The surface this antibody covers on mouse alpha-1 syntrophin (residues 77-171) is mostly strand, with loops around it and the end of a helix. It is rich in arginine, but it also offers two glutamates, a lysine and a pair of aromatic rings. The binding effects described here, like the structures behind them, are computed predictions that no laboratory has tested.

Target sequence: GSLQRRRVTVRKADAGGLGISIKGGRENKMPILISKIFKGLAADQTEALFVGDAILSVNGEDLSSATHDEAVQALKKTGKEVVLEVKYMK

Starting antibody, heavy-chain and light-chain variable domains: VH: EVQLVESGGGLVQPGGSLRLSCAASGFLSRFNFLHWVRQSPGKGLEWVARILLAKGKTRYADSVKGRFTISADTSKNTAYLQMNSLRAEDTAIYYCSRDDHYQTGLMAYWGQGTLVTVSS VL: DIQMTQSPILLSASVGDRVTITCRASQDIISMLAWYQQRTNGSPRLLIYSASELQSGVPSRFSGSRSGTDFTLTISSLQPEDEADYYCQQYYTVPYTFGAGTKVEIK

Predicted complex (target, then binder):
């Protein structure tokens, strides 16, 4: 079913970031999870990301053991092309 | 192994209708996209439509918008292309394709194609 | 719509030659570019995705590169089974568009 890793390329627009909220992190003994996808923004435009997706890496940088702050920083550093590796955890 | 098998092509008069099927075998996730792509000697390869299996969200090329409908039945691992108001320029081999990396628009697997001929 | 311009239209080469096919996008598509091979009477087959990533099961003699909006498919040592049509495709935005193709012939 839904346990495979997926690779989603997000086109980061000039206005705003990726258009997601995340929760979790190593300090919470949770993976980094997409908690919200904002309508009409970059992540939503892919039509390939879902609330409940764990973000396993961003542009090759492993987030499987990241704290929440580390994940936020890794996502903020990205340029126009953001390659997310995700896995649906629900 | 992923396999896609198209069917339903044939000869149809202008203004007619035809329904194509794409039977998928192997693993098919609700996160996959299925596409229809057509190929003709004059126009080469032309993307026609896609559907996201999880949500049924669809997109169409302008040349077919309003006339063609892509749909899917995930319980049967099958996608469909309902083609209405067919025109001579719709004559082509129609391929079904699927992503491998869950990237929107990437066509990793292709079927063998089914020929649609629109002629009087 | 994003236009994909391929060159050359026809390429004739010998077994063992290094073959280069180019594709130019009419606007920035970042790296969202794929290359396909289609042999006579066959279906398209994905060779390269993300401009330079080799698809599983594709021989390592195939490679892709990007410089701005210019993309290149290279076959490092042409083999008889590489005689085919080659197409680039952008998947940056709908409608997804293909180049007109490059026919590679073995002379």
């Amino acid at each position: 079913g839904s346990l495979q890793r997926r690779r989603v390329t997000v086109r980061k627009a000039d206005a705003g970031g990726l258009g997601i909220s995340i929760k979790g992190g190593r300090e919470n003994k949770m993976p980094i999870l997409i908690s919200k996808i904002f309508k009409g923004l970059a992540a939503d435009q892919t039509e390939a990301l879902f609330v409940g997706d764990a973000i396993l890496s961003v542009n090759g940088e492993d987030l499987s053991s990241a704290t929440h702050d580390e994940a936020v920083q890794a996502l903020k550093k990205t340029g126009k092309e953001v390659v997310l590796e995700v896995k649906y955890m629900k | 192994e992923v396999q896609l098998v198209e069917s339903g092509g044939g000869l149809v008069q202008p203004g007619g209708s035809l329904r194509l099927s794409c039977a998928a075998s192997g693993f098919l996730s609700r996160f996959n996209f299925l596409h229809w792509v057509r190929q003709s000697p004059g126009k080469g390869l032309e993307w026609v439509a896609r559907i996201l299996l999880a949500k049924g969200k669809t997109r169409y090329a302008d040349s077919v918008k309003g006339r063609f409908t892509i749909s899917a039945d995930t319980s049967k691992n099958t996608a469909y292309l309902q083609m209405n108001s067919l025109r001579a320029e719709d004559t082509a081999i129609y391929y079904c394709s699927r992503d491998d990396h869950y990237q929107t628009g990437l066509m990793a697997y292709w079927g063998q194609g089914t020929l649609v001929t629109v002629s009087s | 719509d994003i236009q994909m311009t391929q060159s050359p239209i026809l390429l004739s080469a010998s077994v063992g030659d290094r073959v280069t096919i180019t594709c130019r996008a009419s606007q920035d598509i970042i790296s969202m570019l794929a290359w396909y091979q289609q042999r006579t009477n066959g279906s398209p087959r994905l060779l390269i995705y993300s401009a330079s990533e080799l698809q599983s099961g594709v021989p390592s003699r195939f490679s892709g590169s990007r410089s701005g909006t210019d993309f290149t498919l290279t076959i490092s040592s042409l083999q008889p089974e590489d005689e085919a049509d080659y197409y680039c495709q952008q998947y940056y935005t709908v409608p997804y568009t293909f180049g007109a193709g490059t026919k590679v012939e073995i002379k």

Residues are numbered sequentially along each chain shown, not by an antibody numbering scheme. On the target, the strand from R6 to R11 runs through the middle of the site. E47, A48 and F50 lie in loops to one side, next to T46 in a helix; Y88 is in another strand, and K80 and E81 sit where the light chain lands.

In the starting model, heavy-chain F31 in CDR-H1 rested on target R6, F50 and Y88. Heavy-chain R50 and R59 formed salt bridges with target E47, and heavy-chain F33 lay against the same glutamate. Light-chain D28 paired with target K80, light-chain I30 and S31 met target E81, and light-chain Y92 covered target R11. Below, "the parent sequence" means the best design so far, to which each variant was compared.

## Heavy-chain S29D with light-chain I30R

This variant joined an edit in CDR-H1 to one in CDR-L1. The S29D/I30R variant's affinity for the target was estimated to be far lower than that of the parent sequence, which stayed as it was. Heavy-chain S29 had no lasting contact to lose, while light-chain I30 had rested on target E81. The model found no dependable placement for the variant. A plausible reason is that arginine brought positive charge close to target K80 and R11, but the pair does not show which edit did the harm.

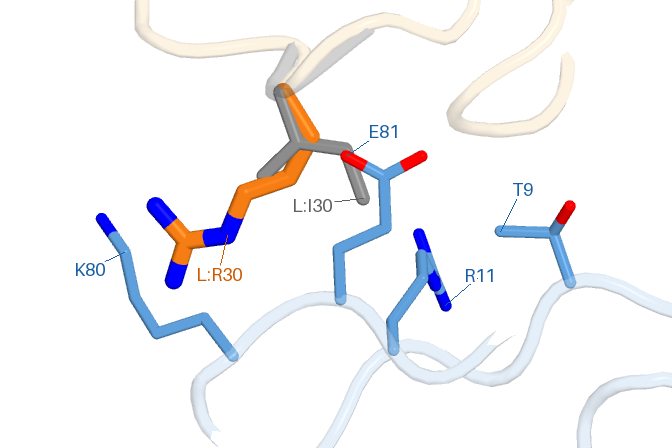
Light-chain I30R laid onto the earlier design's pose, with the old side chain in gray, the new one in orange and target T9, R11, K80 and E81 in blue. Dashes in these pictures mark polar contacts in a single prediction; the text counts only contacts that most of the models share.

## Light-chain Y92L

Here a single edit replaced an aromatic residue in CDR-L3. My guess, from the modelling, is that Y92L strengthens binding by a large margin, and it was carried forward into the parent sequence. Light-chain Y92 had packed against target R11 and bonded to it through its backbone. L92 lost that hydrogen bond but kept the packing, while light-chain D28 gained a backbone hydrogen bond to R11 and light-chain I30 moved against it. Two contacts elsewhere were lost: light-chain M32 with R11, and heavy-chain T104 with the backbone of T46. Perhaps the smaller, nonpolar side chain let its neighbors share R11.

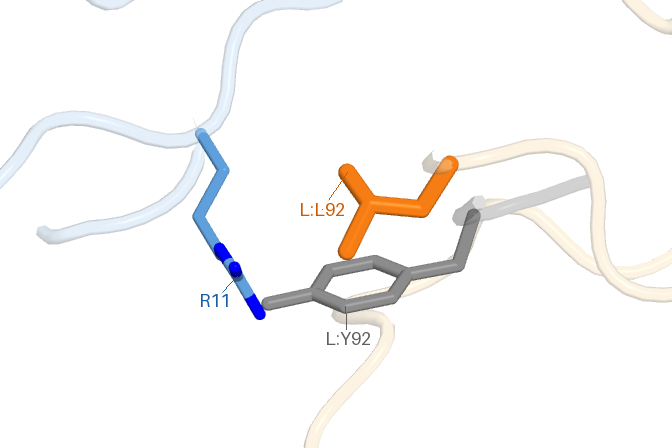
Light-chain Y92L beside target R11.

## Heavy-chain L28D with Q103S

Both edits were in the heavy chain, L28D in CDR-H1 and Q103S in CDR-H3. The thing to know about L28D/Q103S is that it was predicted to weaken the interaction with the target severely, so the parent sequence was kept. L28 had made no lasting contact, and Q103 only grazed target R7 and T9. The variant had no reliable modelled position, and these sparse contacts do not explain so large a loss.

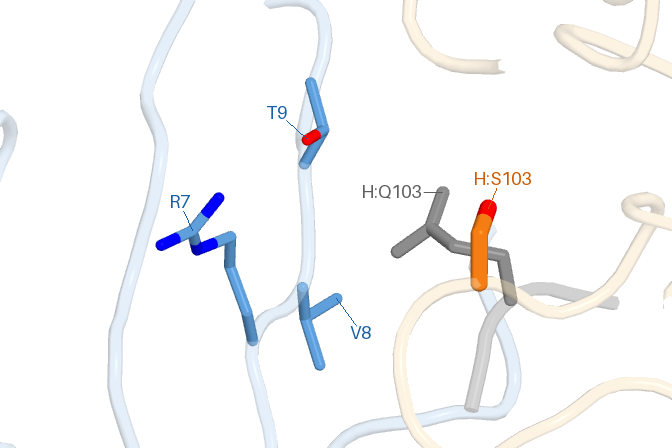
Heavy-chain Q103S near target R7, V8 and T9.

## Heavy-chain F31I with light-chain I30Y

This variant gave heavy-chain CDR-H1 an isoleucine and light-chain CDR-L1 a tyrosine. With F31I/I30Y made, binding to the target was likely to be much poorer, and the parent sequence stood. Heavy-chain F31 had covered target R6, F50 and Y88, and light-chain I30 had covered R11, K80 and E81. Neither replacement could be placed with any certainty. Isoleucine lacks the ring that F31 offered to two aromatic neighbors, which may have mattered, though I30Y could equally be to blame.

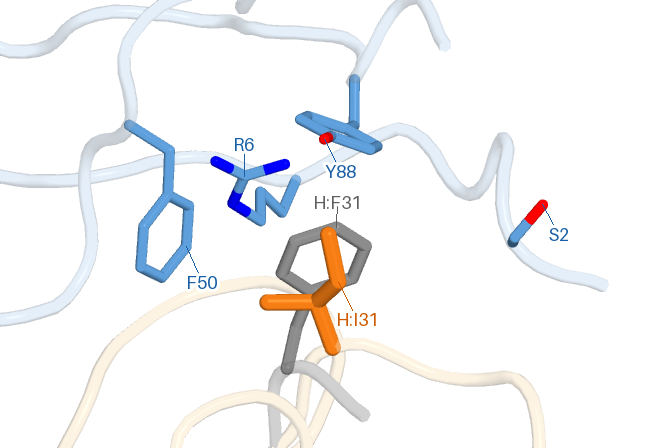
Heavy-chain F31I with target S2, R6, F50 and Y88.

## Heavy-chain S29L with T104A

One edit lay in CDR-H1 and the other in CDR-H3. The S29L/T104A variant was predicted to bind the target much worse than the parent sequence, which was retained. Position 29 touched nothing steadily before or after. T104 had only brushed target T46, and A104 made no lasting contact. Farther off, heavy-chain F31 lost R6 and Y88, and heavy-chain K57 lost E47, while heavy-chain K55 gained a hydrogen bond to the backbone of L49. Alanine's lack of a hydroxyl may have contributed, but the local change looks too small to account for the whole effect.

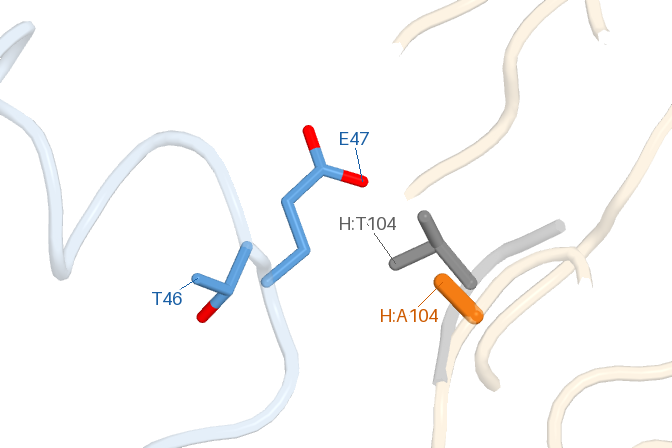
Heavy-chain T104A near target T46 and E47.

## Heavy-chain F31Y with F33G

Two phenylalanines of CDR-H1 were edited together. The F31Y/F33G variant's affinity for the target was estimated to be far lower than that of the parent sequence, so neither edit was kept. Y31 held on to target R6, F50 and Y88. G33, by contrast, lost the packing that F33 had made on E47, and heavy-chain K57 left E47 too. A new hydrogen bond from heavy-chain Q103 to the backbone of T9 did not make up for this. The contacts point toward glycine, which has no side chain to cover E47, though the two edits were not separated.

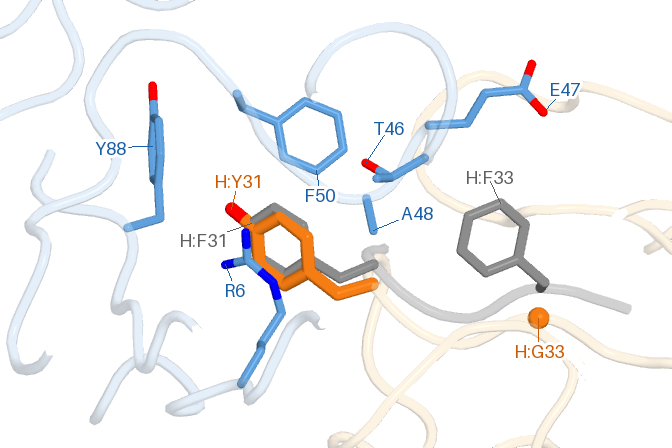
Heavy-chain F31Y and F33G with target R6, T46, E47, A48, F50 and Y88.

## Heavy-chain F31T

This time CDR-H1 position 31 was edited alone. My guess, again from the model, is that F31T weakens binding, plainly but not drastically; the parent sequence remained. T31 still touched target R6 and F50 but gave up Y88. Heavy-chain H101 gained packing and a hydrogen bond with target Q4. Threonine is smaller and has no ring, which probably left the F50 and Y88 side of the site less well covered.

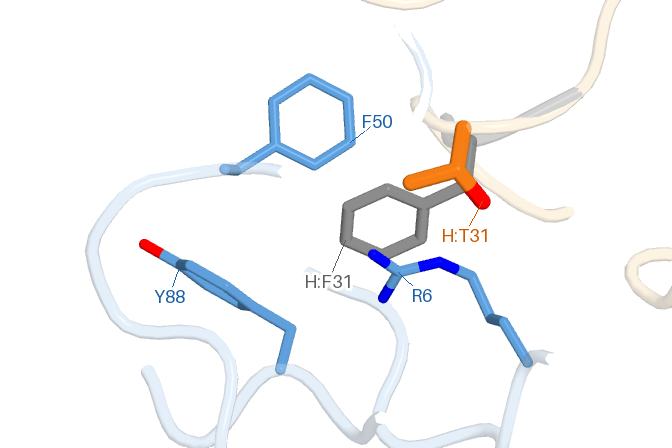
Heavy-chain F31T with target R6, F50 and Y88.

## Light-chain I30R

The CDR-L1 arginine was now tested without a partner. The thing to know about I30R is that, by prediction, it greatly weakens the interaction with the target, and it was not adopted. I30 had packed on target R11, K80 and E81; with R30 the model gave no trustworthy pose. Because this edit stood alone, the predicted loss belongs to it. Repulsion from R11 and K80 is a likely reason, and the nearby E81 evidently did not compensate.

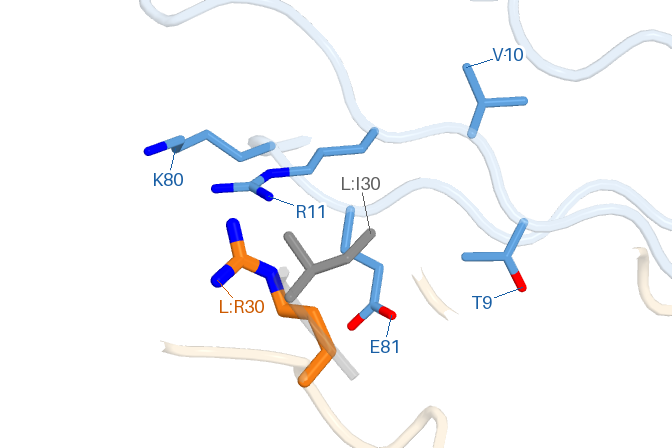
Light-chain I30R near target T9, V10, R11, K80 and E81.

## Heavy-chain F31V with R50N

This variant changed CDR-H1 and CDR-H2 at once. With F31V/R50N in place, binding to the target was likely to be much poorer, and the parent sequence carried on. F31 had packed on target R6, F50 and Y88, and R50 had formed a salt bridge with E47. Neither V31 nor N50 made a lasting contact. The variant removed both an aromatic ring and a positive charge, either of which could have been costly.

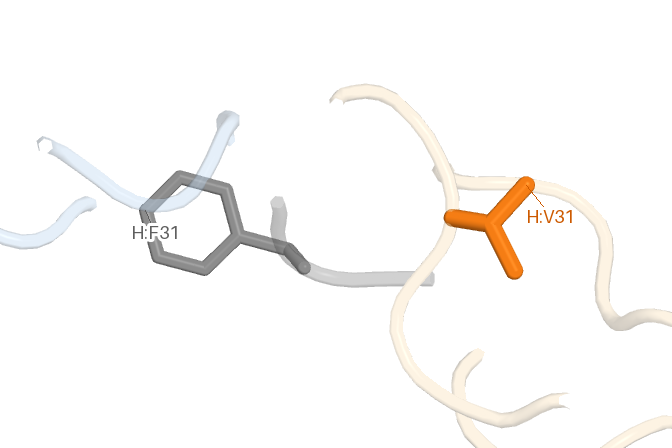
Heavy-chain F31V, with the old binder laid onto the new pose; no target residue is close enough to be drawn.

## Light-chain L92W

CDR-L3 position 92, now leucine, was given a large aromatic side chain. The L92W variant was predicted to bind the target far worse, so L92 stayed in the parent sequence. L92 had packed on target R11, whereas W92 had no well-defined placement. Tryptophan's bulk is the likeliest problem, as leucine had also been favored over tyrosine here.

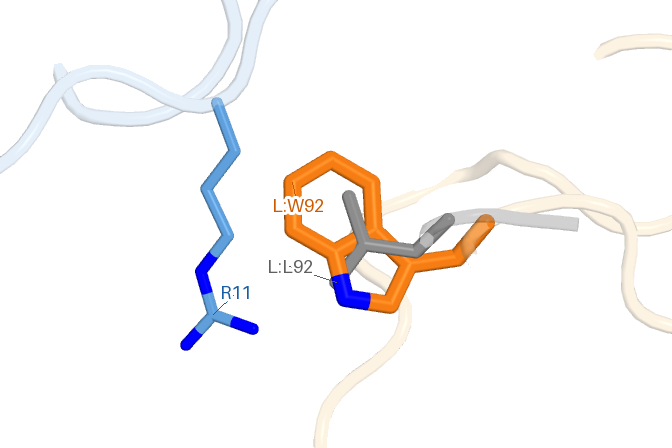
Light-chain L92W beside target R11.

## Heavy-chain F27S with F31Y

Both edits fell in CDR-H1. The F27S/F31Y variant's affinity for the target was estimated to be lower than that of the parent sequence, which was left unchanged. Position 27 made no lasting contact with either residue. Y31 kept target R6 and F50 but lost Y88, even as heavy-chain H101 and Q103 gained hydrogen bonds to R7 and to the backbone of T9. Tyrosine's added polarity may suit this spot less well than phenylalanine, but F27S could have contributed.

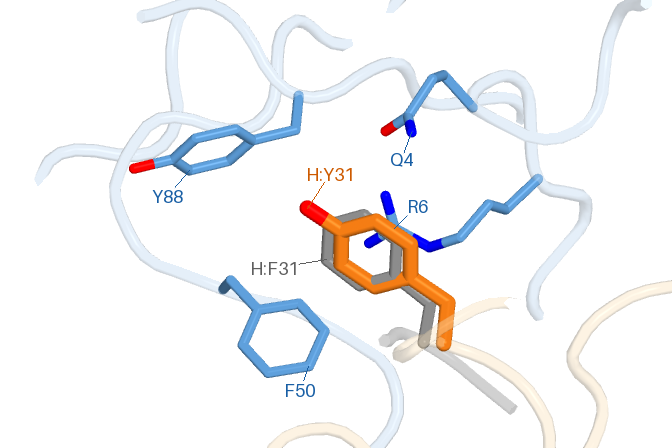
Heavy-chain F31Y with target Q4, R6, F50 and Y88.

## Heavy-chain H101L with light-chain M32L

This variant placed one leucine in CDR-H3 and another in CDR-L1. My guess, on the modelled evidence, is that H101L/M32L strengthens binding, and both edits entered the parent sequence. H101 had barely met target R7. L101 packed on R6 and formed a backbone-to-backbone hydrogen bond with R7. Light-chain L32 packed on T9 just as M32 had. The new contacts favor H101L as the source, perhaps because leucine is neutral and nonpolar beside arginine, but M32L was never tested alone.

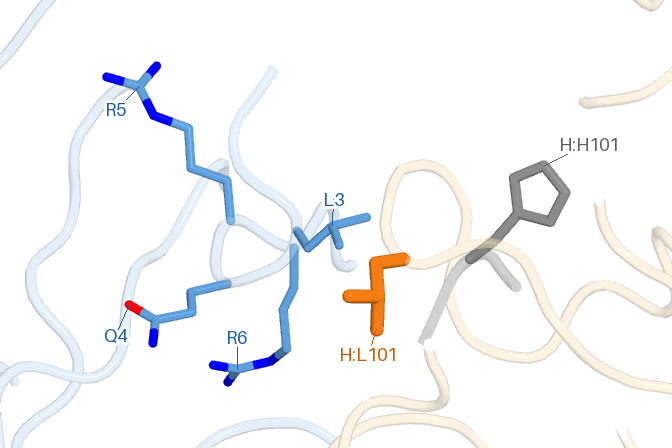
Heavy-chain H101L with target L3, Q4, R5 and R6.

## Heavy-chain R30L with R50L

Two arginines, one in CDR-H1 and one in CDR-H2, became leucines. The thing to know about R30L/R50L is that it was predicted to weaken the interaction with the target, and the parent sequence was kept. R30 had only skimmed target Y88 and K90, but R50 held a salt bridge with E47 that leucine could not form. Heavy-chain K57 gained a hydrogen bond to the backbone of E47. The lost charge pair is the likelier cause, though R30L was present as well.

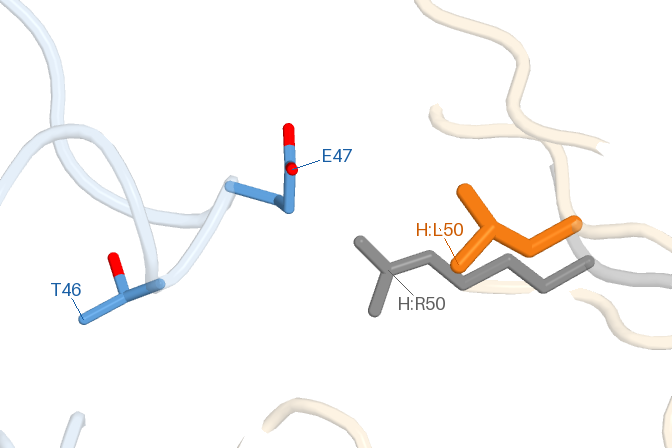
Heavy-chain R50L near target T46 and E47.

## Heavy-chain R50D with Y102W

Here CDR-H2 exchanged a positive charge for a negative one, and CDR-H3 took on a larger ring. With R50D/Y102W made, binding to the target was likely to be much poorer, so both were dropped. D50 lost the salt bridge with target E47, and heavy-chain R59 lost its own. W102 did pack on R7, which Y102 had only grazed. Putting an acid near E47 probably caused repulsion, though Y102W may have played a part.

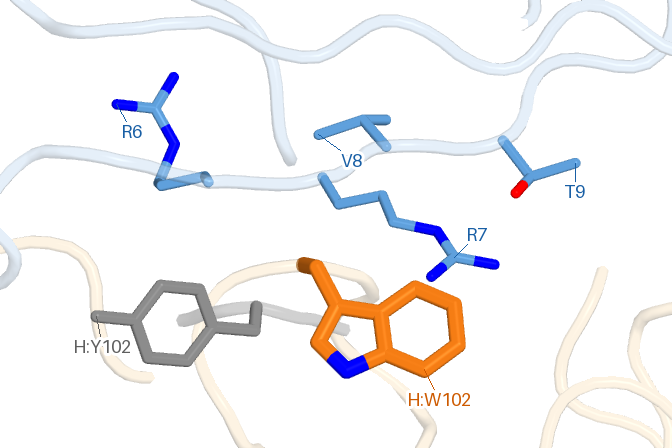
Heavy-chain Y102W with target R6, R7, V8 and T9, the old binder laid onto the new pose.

## Heavy-chain S29F with L101E

This variant edited CDR-H1 and CDR-H3. The S29F/L101E variant was predicted to bind the target much worse than the parent sequence, which stayed in place. Position 29 again had no lasting contact. L101 had packed on target R6 and bonded to R7 through its backbone; E101 only skimmed R5 and R6, while heavy-chain Y102 took up a backbone hydrogen bond with R7. Glutamate might seem suited to arginines, yet no salt bridge formed, and the loss of nonpolar packing may have weighed more.

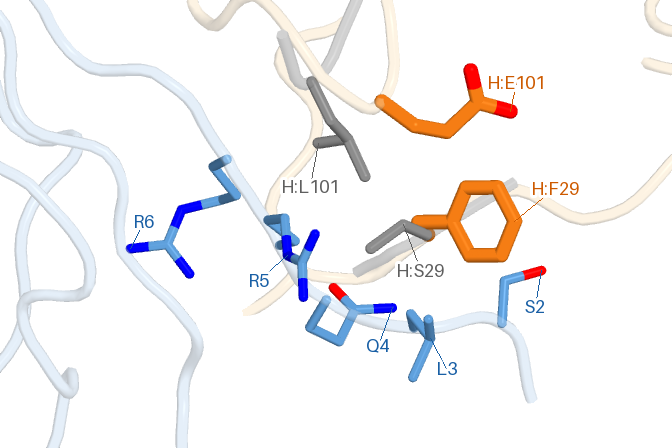
Heavy-chain L101E and S29F with target S2, L3, Q4, R5 and R6.

## Heavy-chain L52F with light-chain D28L

CDR-H2 gained a ring and CDR-L1 lost an acid. The L52F/D28L variant's affinity for the target was estimated to be lower than that of the parent sequence, which was retained. F52 packed on target F50, as L52 had. L28 kept the backbone hydrogen bond to R11 but replaced a salt bridge to K80 with simple packing. Heavy-chain L101 also lost R6. Losing the negative charge opposite K80 is a reasonable explanation, although L52F was not tested separately.

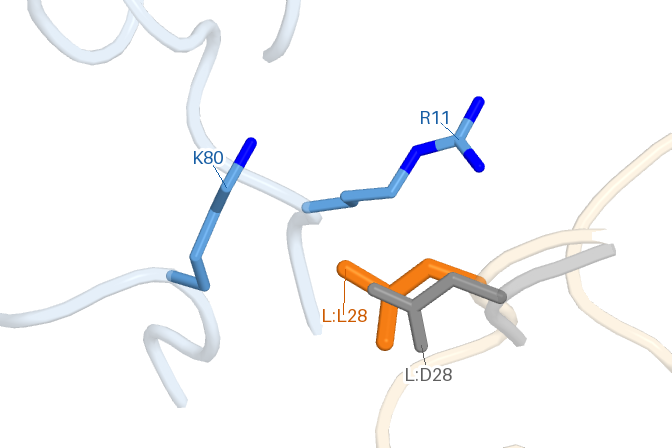
Light-chain D28L near target R11 and K80.

## Heavy-chain F31R with L101Q

Two nonpolar residues, in CDR-H1 and CDR-H3, were made polar. My guess, based on the model, is that F31R/L101Q weakens binding severely; the parent sequence was untouched. R31 still packed on target F50 and Y88 but placed like charge close to R6. Q101 only touched R6 and R7 lightly, and the whole antibody shifted. Heavy-chain T104 traded its hydrogen bonds with R7 for one to the backbone of T46. Repulsion at R6 probably contributed, alongside the packing lost at position 101.

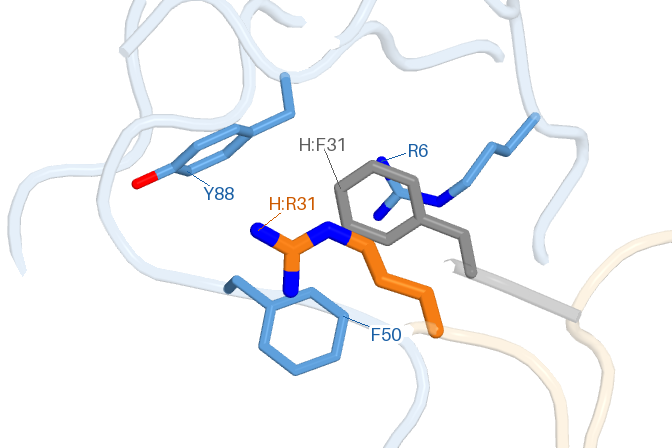
Heavy-chain F31R with target R6, F50 and Y88.

## Heavy-chain A54R with G105Q

Two small residues, in CDR-H2 and CDR-H3, were given long polar side chains. The thing to know about A54R/G105Q is that it was predicted to strengthen the interaction with the target, and both edits were carried forward. Neither A54 nor G105 had made a lasting contact. R54 packed on target F50 and Y88 and hydrogen-bonded to Y88, while Q105 hydrogen-bonded to the backbone of T46. The longer side chains probably reached surface that had been left open, but their shares cannot be divided.

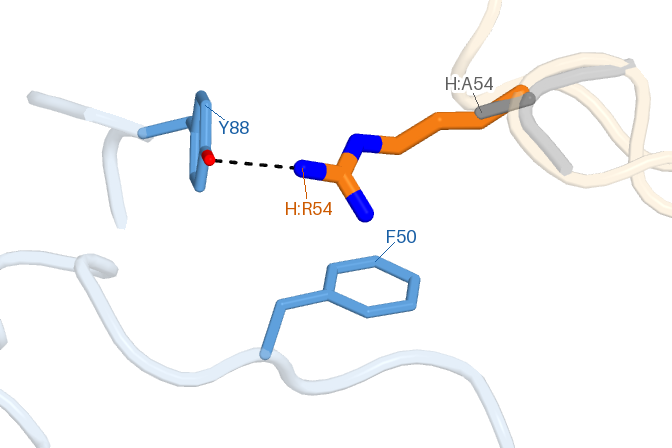
Heavy-chain A54R with target F50 and Y88.

## What this target wants from a binder

The best design overall was this last one, carrying heavy-chain H101L, A54R and G105Q with light-chain Y92L and M32L. Its predicted affinity was far higher than that of the starting antibody.

Final antibody, heavy-chain and light-chain variable domains: VH: EVQLVESGGGLVQPGGSLRLSCAASGFLSRFNFLHWVRQSPGKGLEWVARILLRKGKTRYADSVKGRFTISADTSKNTAYLQMNSLRAEDTAIYYCSRDDLYQTQLMAYWGQGTLVTVSS VL: DIQMTQSPILLSASVGDRVTITCRASQDIISLLAWYQQRTNGSPRLLIYSASELQSGVPSRFSGSRSGTDFTLTISSLQPEDEADYYCQQYLTVPYTFGAGTKVEIK

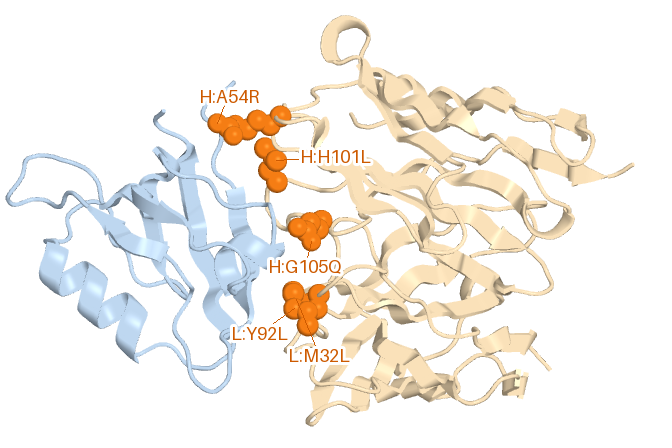
The whole final complex, with the target in pale blue, the binder in pale orange and the side chains that differ from the start as orange spheres.

The predictions favor an aromatic, uncharged side chain at heavy-chain 31, against target R6, F50 and Y88. Threonine was worse there on its own, and isoleucine, valine, tyrosine and arginine all appeared in losing pairs. Next to it, arginine at heavy-chain 54 seems able to use F50 and Y88, so a positive charge is not excluded from that area; its position matters.

Around target E47, the predictions favor keeping arginine at heavy-chain 50, since asparagine, leucine and aspartate all came with losses, though always beside another edit. Heavy-chain F33 also looks worth keeping, on the evidence of one pair. At heavy-chain 101, leucine over target R6 appears better than histidine, glutamate or glutamine, with the same caution about partners. Glutamine at heavy-chain 105 may help by reaching T46.

On the light chain, the clearest lessons come from edits made alone. Position 92 favors leucine over tyrosine or tryptophan against target R11, and position 30 should not be arginine so near R11 and K80. An acid at light-chain 28 probably helps by pairing with K80. In short, the predictions favor compact nonpolar side chains over the arginines, charges placed opposite their partners, and no bulk or like charge forced into those contacts.